Q: The target is an HNH endonuclease, with this sequence: MGWSVGYDSNWKRDIGYGVPAYCDHPGCTAEIDRGLGYVCGGEPYGGEHGCGLYVCTEHSEYAGDKRDNVRLCKACRYGKHTYLATADHPDWIAHKLADESWQQWRDENPDEAAALHGAGARGGA

The starting design is a 92-residue minibinder: MIVDPPLLGKDVRIRIEPEGNFVHAYAYVEDEVSDKILKNIMVKVILIVAMYMKPESKAEVRVYLKGRLRYIVNVRVYKDGGTRWLPRKIEN

Predicted starting complex, target first:
């Protein structure tokens, strides 16, 4: 019952426990969620040390002693350029298009809702 | 009511004004912080405000940095206790 969904304006996508997602590491197809267990930096939006992207356990690493021992994506861990956010998971797109709790969002954002219909039709991955 | 928690090592004053099924909340950050840090403070403020919200209620949370409004967050709590927050950055 503790689900919570926020919006990340930097990466322009929904985040939260139970938001299904793909790992943001380039080329990875692992399925995760956008909860605290997968966020680079250990906090929504990344905290002091992370980028706020979401990576599977294979693609996250503890930062070591000088960064509060948080888990980071490999780009942040090793000082490389930040990765790009992956597309939304088809299950999440279907949820936003169908769930009653998103009806007001759909009513208020018809162009964005129409774009999700297109993304859902194309999303085979 | 007023809550003064330290969030991410910064002093943050939160004023929470419940009004039935709607809550008005205001968060004031007086320390100089980056937008990234302010967003993380904002999330922690939202979680605190949600503690004062009834199921099926809404809130508006206004987040100020050094006196300037930077974020307005619409918050909803659902019948099952789930929470959704939708922040909007205020362009200056």
């Amino acid at each position: 019952m503790g689900w919570s969904v926020g919006y990340d304006s930097n990466w322009k996508r929904d985040i939260g426990y139970g938001v299904p997602a793909y790992c943001d590491h380039p080329g990875c197809t692992a399925e995760i969620d956008r909860g605290l267990g997968y966020v680079c930096g250990g906090e929504p939006y990344g905290g002091e040390h992370g980028c706020g992207l979401y990576v599977c356990t294979e693609h996250s690493e503890y930062a070591g002693d000088k960064r509060d021992n948080v888990r980071l994506c490999k780009a942040c861990r090793y000082g490389k350029h930040t990765y790009l956010a992956t597309a939304d998971h088809p299950d999440w797109i279907a949820h936003k298009l169908a769930d009653e709790s998103w009806q007001q969002w759909r009513d208020e954002n018809p162009d964005e809702a129409a774009a999700l219909h297109g993304a859902g039709a194309r999303g085979g991955a | 009511m007023i809550v003064d928690p330290p969030l991410l090592g910064k002093d943050v004053r939160i004023r929470i004004e419940p009004e039935g099924n709607f809550v008005h909340a205001y968060a004031y950050v007086e320390d100089e912080v980056s937008d990234k840090i302010l967003k993380n403070i904002m999330v922690k403020v939202i979680l605190i405000v949600a503690m004062y919200m009834k199921p099926e209620s809404k809130a508006e949370v206004r987040v100020y940095l050094k006196g300037r409004l930077r974020y307005i967050v619409n918050v909803r709590v659902y019948k099952d206790g789930g929470t959704r927050w939708l922040p909007r950055k205020i362009e200056n």

A: All the structures and outcomes discussed here are computed predictions, untested by experiment.

Q: What do the binder mutations K44N and W85F do in round one?

A: They give a poorer predicted binder, so the starting design remains the parent sequence. Position 44 lies in the binder's first helix and 85 in its sixth strand. Neither design can be placed reliably on the target, so contacts offer no explanation.

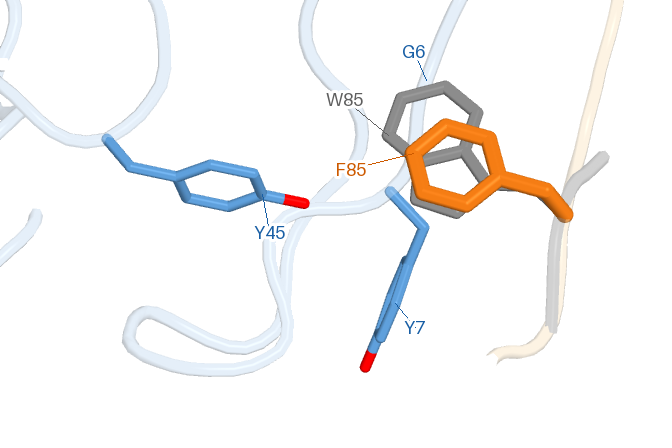
W85F near target G6, Y7 and Y45, with the old binder overlaid on the new pose, the old side chain gray, the new orange and target residues blue. These views use one predicted model apiece and draw its polar contacts as dashes; only those that persist from model to model count as bonds in the text.

Q: What about N40M with Y78M?

A: This pair is expected to help, and both mutations are kept. A defined pose emerges, with M40 in the helix against target E43 and P44, and M78 in the fifth strand among target W3, S101, W102 and W105. Flexible, nonpolar methionine plausibly suits those tryptophans, though neither mutation can be credited alone.

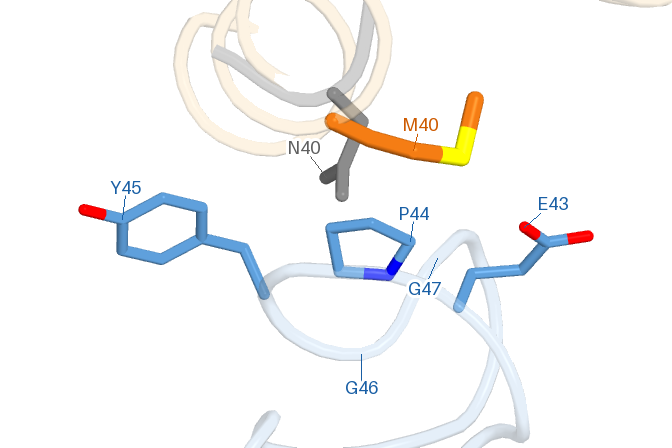
N40M beside target residues E43 through G47.

Q: How do K36L and G82Y fare on that parent sequence?

A: They are expected to hurt badly and are dropped. In the parent sequence, helix residue K36 hydrogen-bonds to the backbone of target G47 and G50, while G82 in the sixth strand grazes target W3. Leucine's side chain cannot make those bonds, which may be why the pose becomes uncertain.

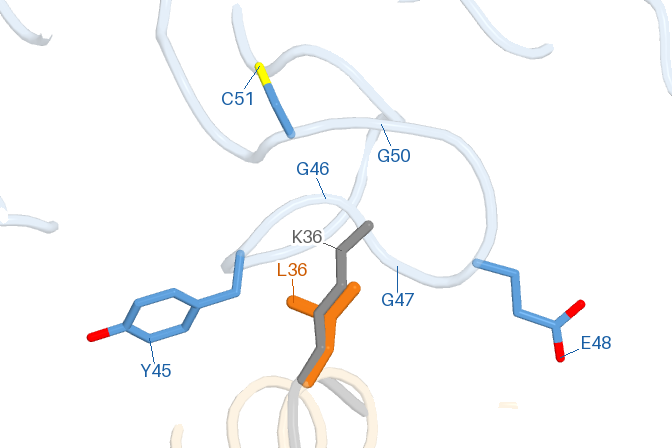
K36L overlaid on the earlier pose, near target G46, G47 and G50.

Q: And E56R with R76K?

A: The result is a poorer predicted binder, so neither stays. E56, in the fourth strand, only brushes target Q104, whereas R76, in the fifth, rests on target W105 and forms a salt bridge with target E108. Lysine keeps the charge without arginine's broad, flat tip, but the variant has no dependable pose to show whether that matters.

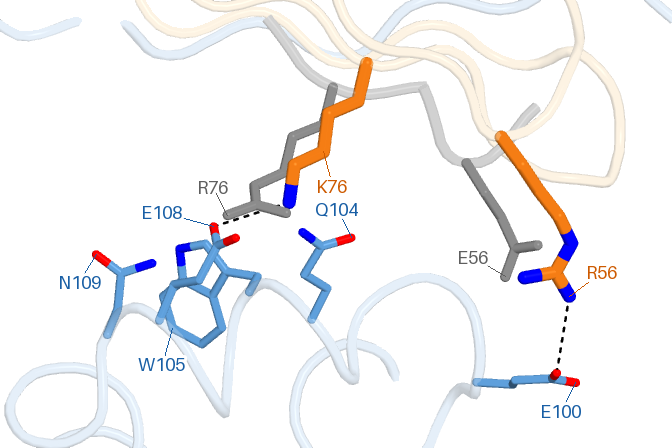
R76K and E56R near target Q104, W105 and E108.

Q: Round five pairs K39R with T83I. What happens?

A: They are expected to hurt and are set aside. Binder K39 lies against target Y45, while T83 pairs its backbone with target W3 and V5 and hydrogen-bonds to target S4. Losing threonine's hydroxyl might contribute, although the variant's placement is unresolved.

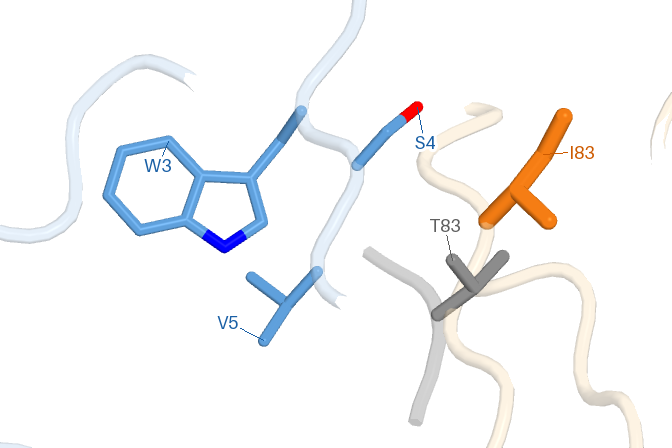
T83I beside target W3, S4 and V5.

Q: What if K36L comes with R84V?

A: That makes a poorer predicted binder, and the parent sequence stands. The pose shifts: L36 touches target Y45 without lysine's hydrogen bonds, and sixth-strand position 84 moves from target W102 and W105 to W3, S101 and W102. Binder K39 gains a salt bridge to target D8, but binder K58 and R76 lose theirs to target E108.

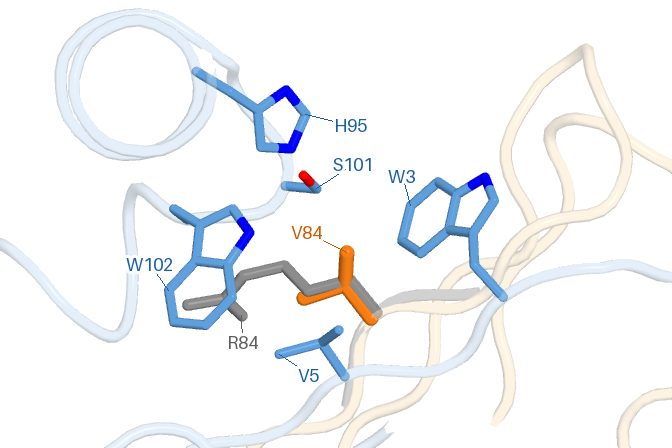
R84V near target W3, S101 and W102, with the old binder overlaid on the new pose.

Q: How about M78Q and P87Y?

A: A much poorer predicted binder results, and both are discarded. M78 sits among the target's tryptophans, while P87 in the sixth strand skims target Y7. Polar glutamine may suit that aromatic patch less well, but the new contacts cannot be trusted, and replacing proline could also matter.

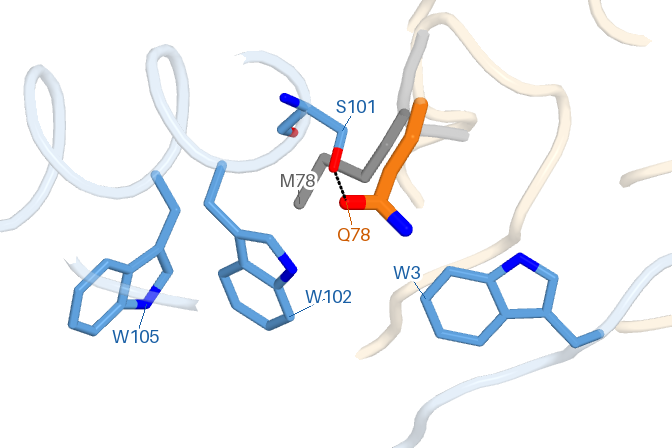
M78Q among target W3, S101, W102 and W105.

Q: And M78I with W85S?

A: These are expected to hurt greatly, so the parent sequence is unchanged. Binder W85 pairs its backbone with target V5 and Y7, hydrogen-bonds to target S4, and covers target V5, G6 and I15. Serine is probably too small to cover that surface, though M78 changes too and no clear binding arrangement remains.

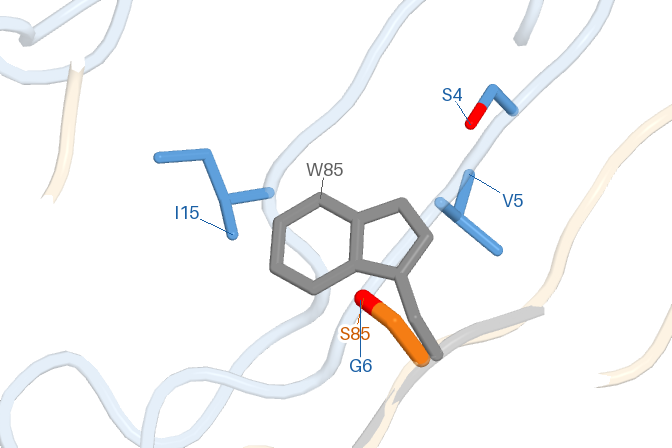
W85S overlaid on the earlier pose, near target S4, V5, G6 and I15.

Q: What does M40D do alone in round nine?

A: It gives a better predicted binder, which becomes the parent sequence. Where methionine simply leans on target E43 and P44, aspartate touches target E43 and Y45 and hydrogen-bonds to the backbone of target Y45 and G47. Binder L8 and K36 also gain contacts with this loop. These gains apparently outweigh having a negative charge near target E43.

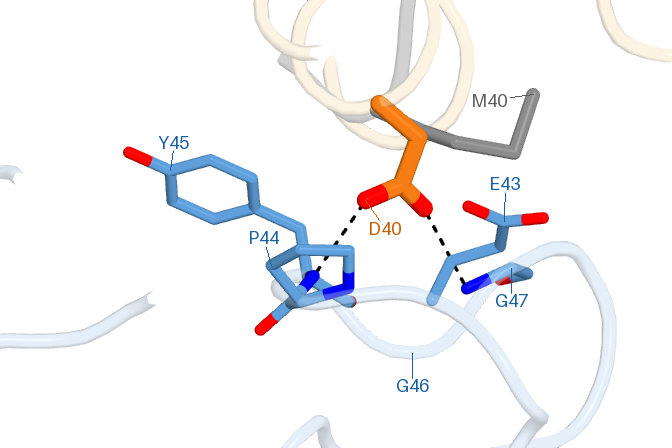
M40D beside target E43, P44, Y45 and G47.

Q: What about W85F by itself?

A: It is expected to hurt severely, so tryptophan stays. Phenylalanine keeps the backbone pairing with target V5 and touches target W3, but loses the contact with target I15 and the other hydrogen bonds to target S4 and V5. Binder T83 also loses its pairing with target W3. Tryptophan's larger ring and its NH donor both seem useful here.

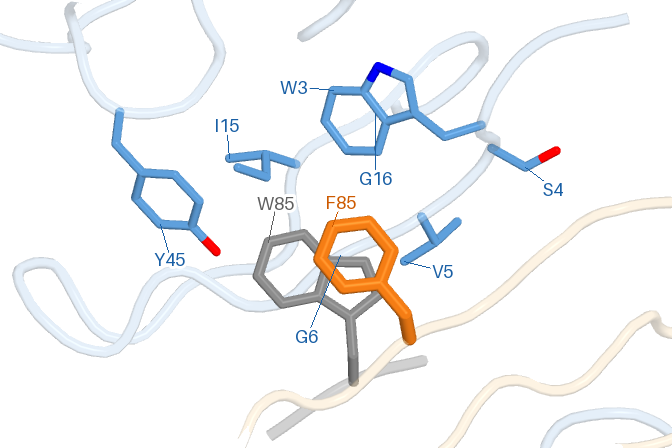
W85F near target W3, S4, V5, G6 and I15.

Q: How do D40Y and D80Y turn out?

A: The design is a far poorer predicted binder and is not kept. D80, in a binder loop, hydrogen-bonds to target W3 and touches target S101, while D40 holds the target loop's backbone. Bulky tyrosines may not fit these sites, but without a credible pose the cause stays open.

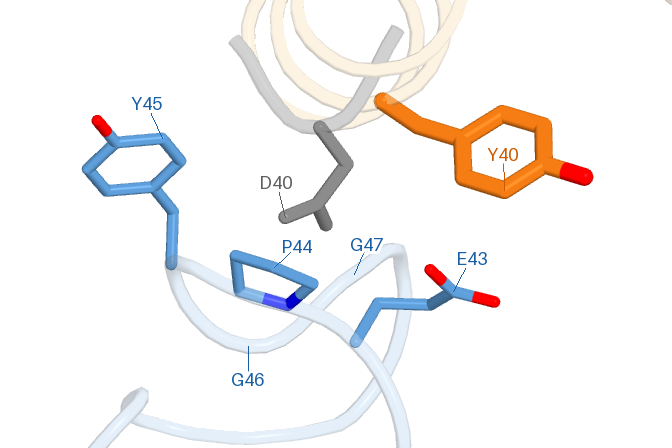
D40Y beside target E43, Y45 and G47.

Q: And K44Q?

A: This mutation is expected to hurt, so lysine remains. K44 forms a salt bridge with target E43, which neutral glutamine hardly contacts. Binder R76 gains a hydrogen bond to target Q104, apparently too little to replace the charge pairing.

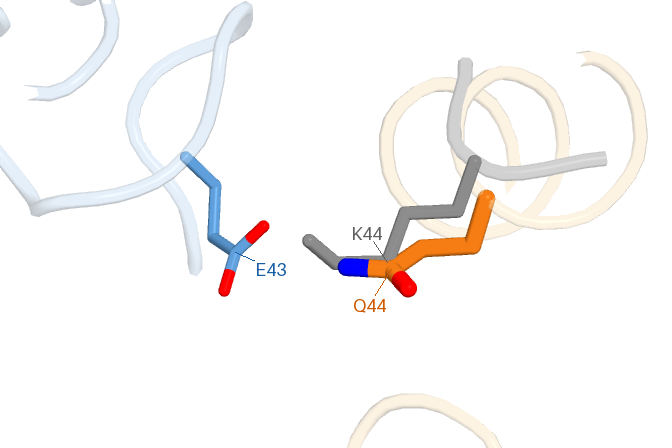
K44Q next to target E43.

Q: What comes of R76P in round thirteen?

A: It yields a poorer predicted binder and is dropped. Arginine's contact with target W105 and salt bridge to target E108 disappear, and proline makes no lasting contact. Proline also lacks the backbone NH used in strand pairing, so the cost could be partly structural.

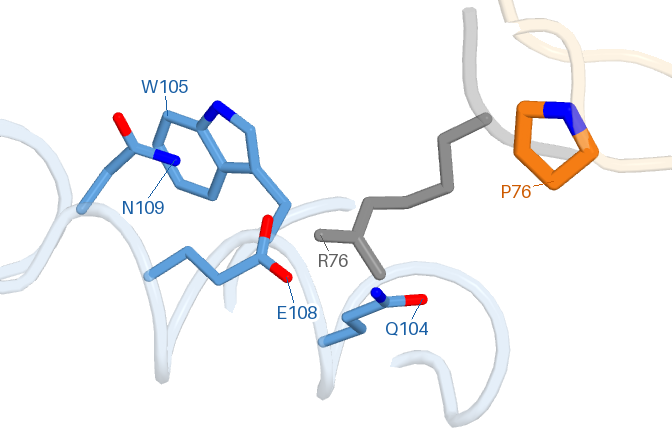
R76P near target Q104, W105 and E108.

Q: What does D40Q do?

A: It is expected to hurt a great deal, and aspartate is retained. Glutamine touches target E43 and G47 but loses the hydrogen bonds to the loop backbone, while binder K36 trades target Y45 and G46 for E48. This suggests that a short carboxylate fits the loop better than either a longer amide or methionine.

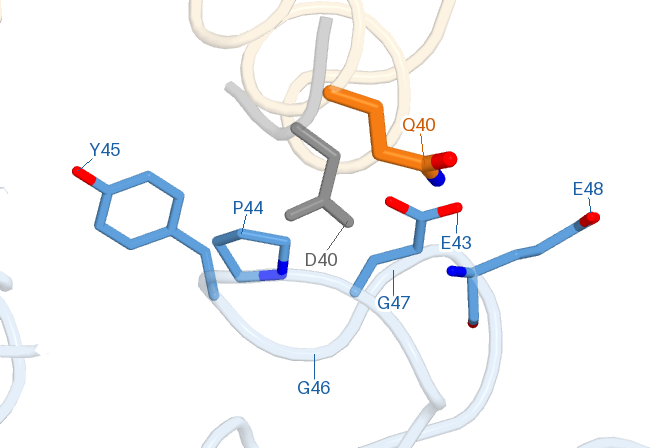
D40Q beside target residues E43 through E48.

Q: And D40Q together with D80N?

A: This too is a much poorer predicted binder, leaving the parent sequence in place. The amides remove negative charges near target E43 and D99, yet no reliable pose results. D40Q is already costly alone, so the effect of D80N is unclear.

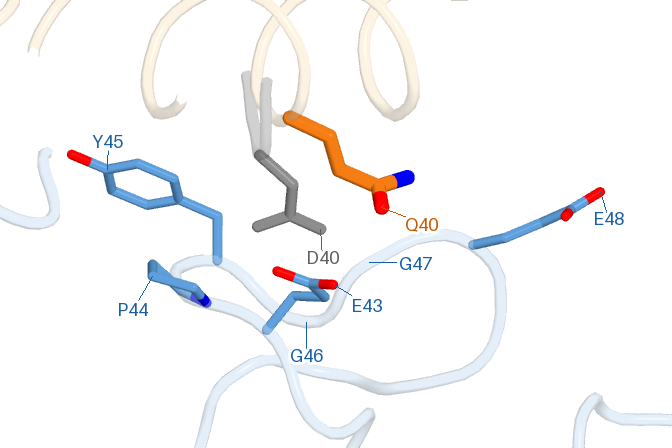
D40Q near target E43, Y45, G47 and E48.

Q: Round sixteen combines D31E and G82Q. What is the outcome?

A: It is a far better predicted binder and becomes the parent sequence. Q82 rests against target W3, which glycine only grazes, while loop position 31 has no stable target contact before or after. Binder R76 gains a hydrogen bond to target Q104, and R84 gains one to the backbone of target S101. Binder W85 shifts its packing from target V5 to Y7, and M78 leaves target W3 and S101. Glutamine may offer the tryptophan ring more surface, but the two mutations are not separated.

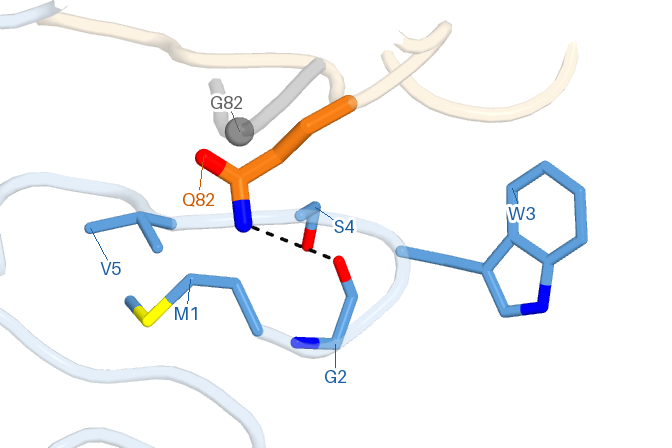
G82Q near target M1, W3 and V5.

Q: What about K44T with R76A?

A: They are expected to hurt substantially, and neither is adopted. Both remove positive side chains that form salt bridges, to target E43 and E108 respectively, and the pose becomes indeterminate. That agrees with the single mutations at these positions.

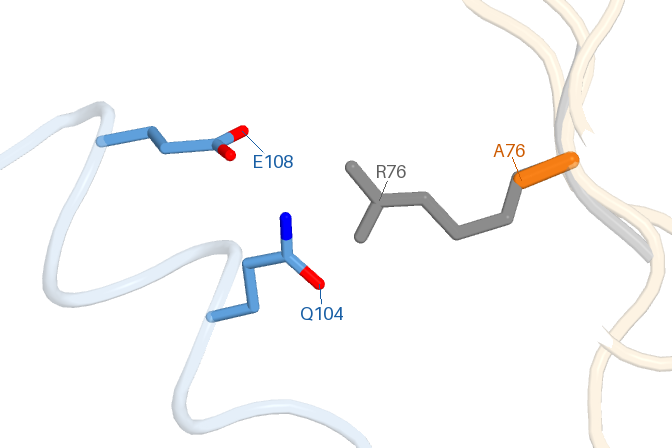
R76A overlaid on the earlier pose, near target Q104 and E108.

Q: Which design is best overall?

A: The one from round sixteen, a far better predicted binder than the start, with a confidently modelled interface. It carries D31E, N40D, Y78M and G82Q: MIVDPPLLGKDVRIRIEPEGNFVHAYAYVEEEVSDKILKDIMVKVILIVAMYMKPESKAEVRVYLKGRLRYIVNVRVMKDGQTRWLPRKIEN

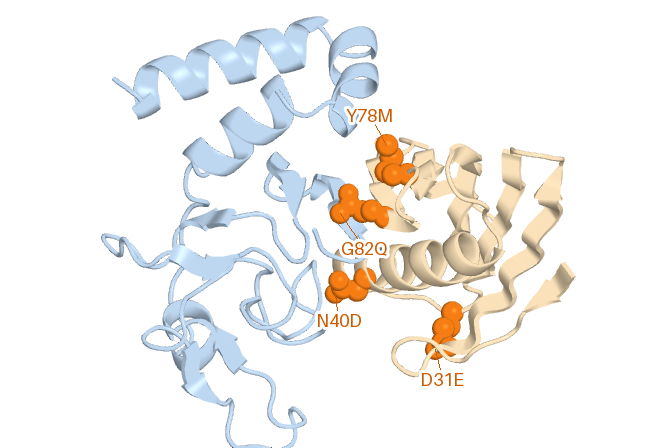
The final complex, with the target pale blue, the binder pale orange and side chains that differ from the start as orange spheres.

Q: What does this target want from a binder?

A: The predictions favor a strand that pairs with the backbone of target W3, V5 and Y7 through binder T83 and W85. Tryptophan is preferred at 85, with Q82 against target W3 and R84 against target S101 and W102.

They also favor a helix along the target's E43 to G50 loop, with a short hydrogen-bond acceptor, aspartate, at 40 and a positive side chain at 44 for target E43. Binder K36 bonds to that loop's backbone, while K39, M42 and V43 contact target Y45. Arginine at 76 secures target Q104 and E108.

Support is most direct at binder positions 40, 44, 76 and 85, where single mutations isolate the effects. K36, M78 and Q82 are judged only in pairs, and M78 is not among the final contacts. The predictions argue against shrinking W85, removing either salt bridge, or neutralizing D40 merely because an acidic target residue lies nearby.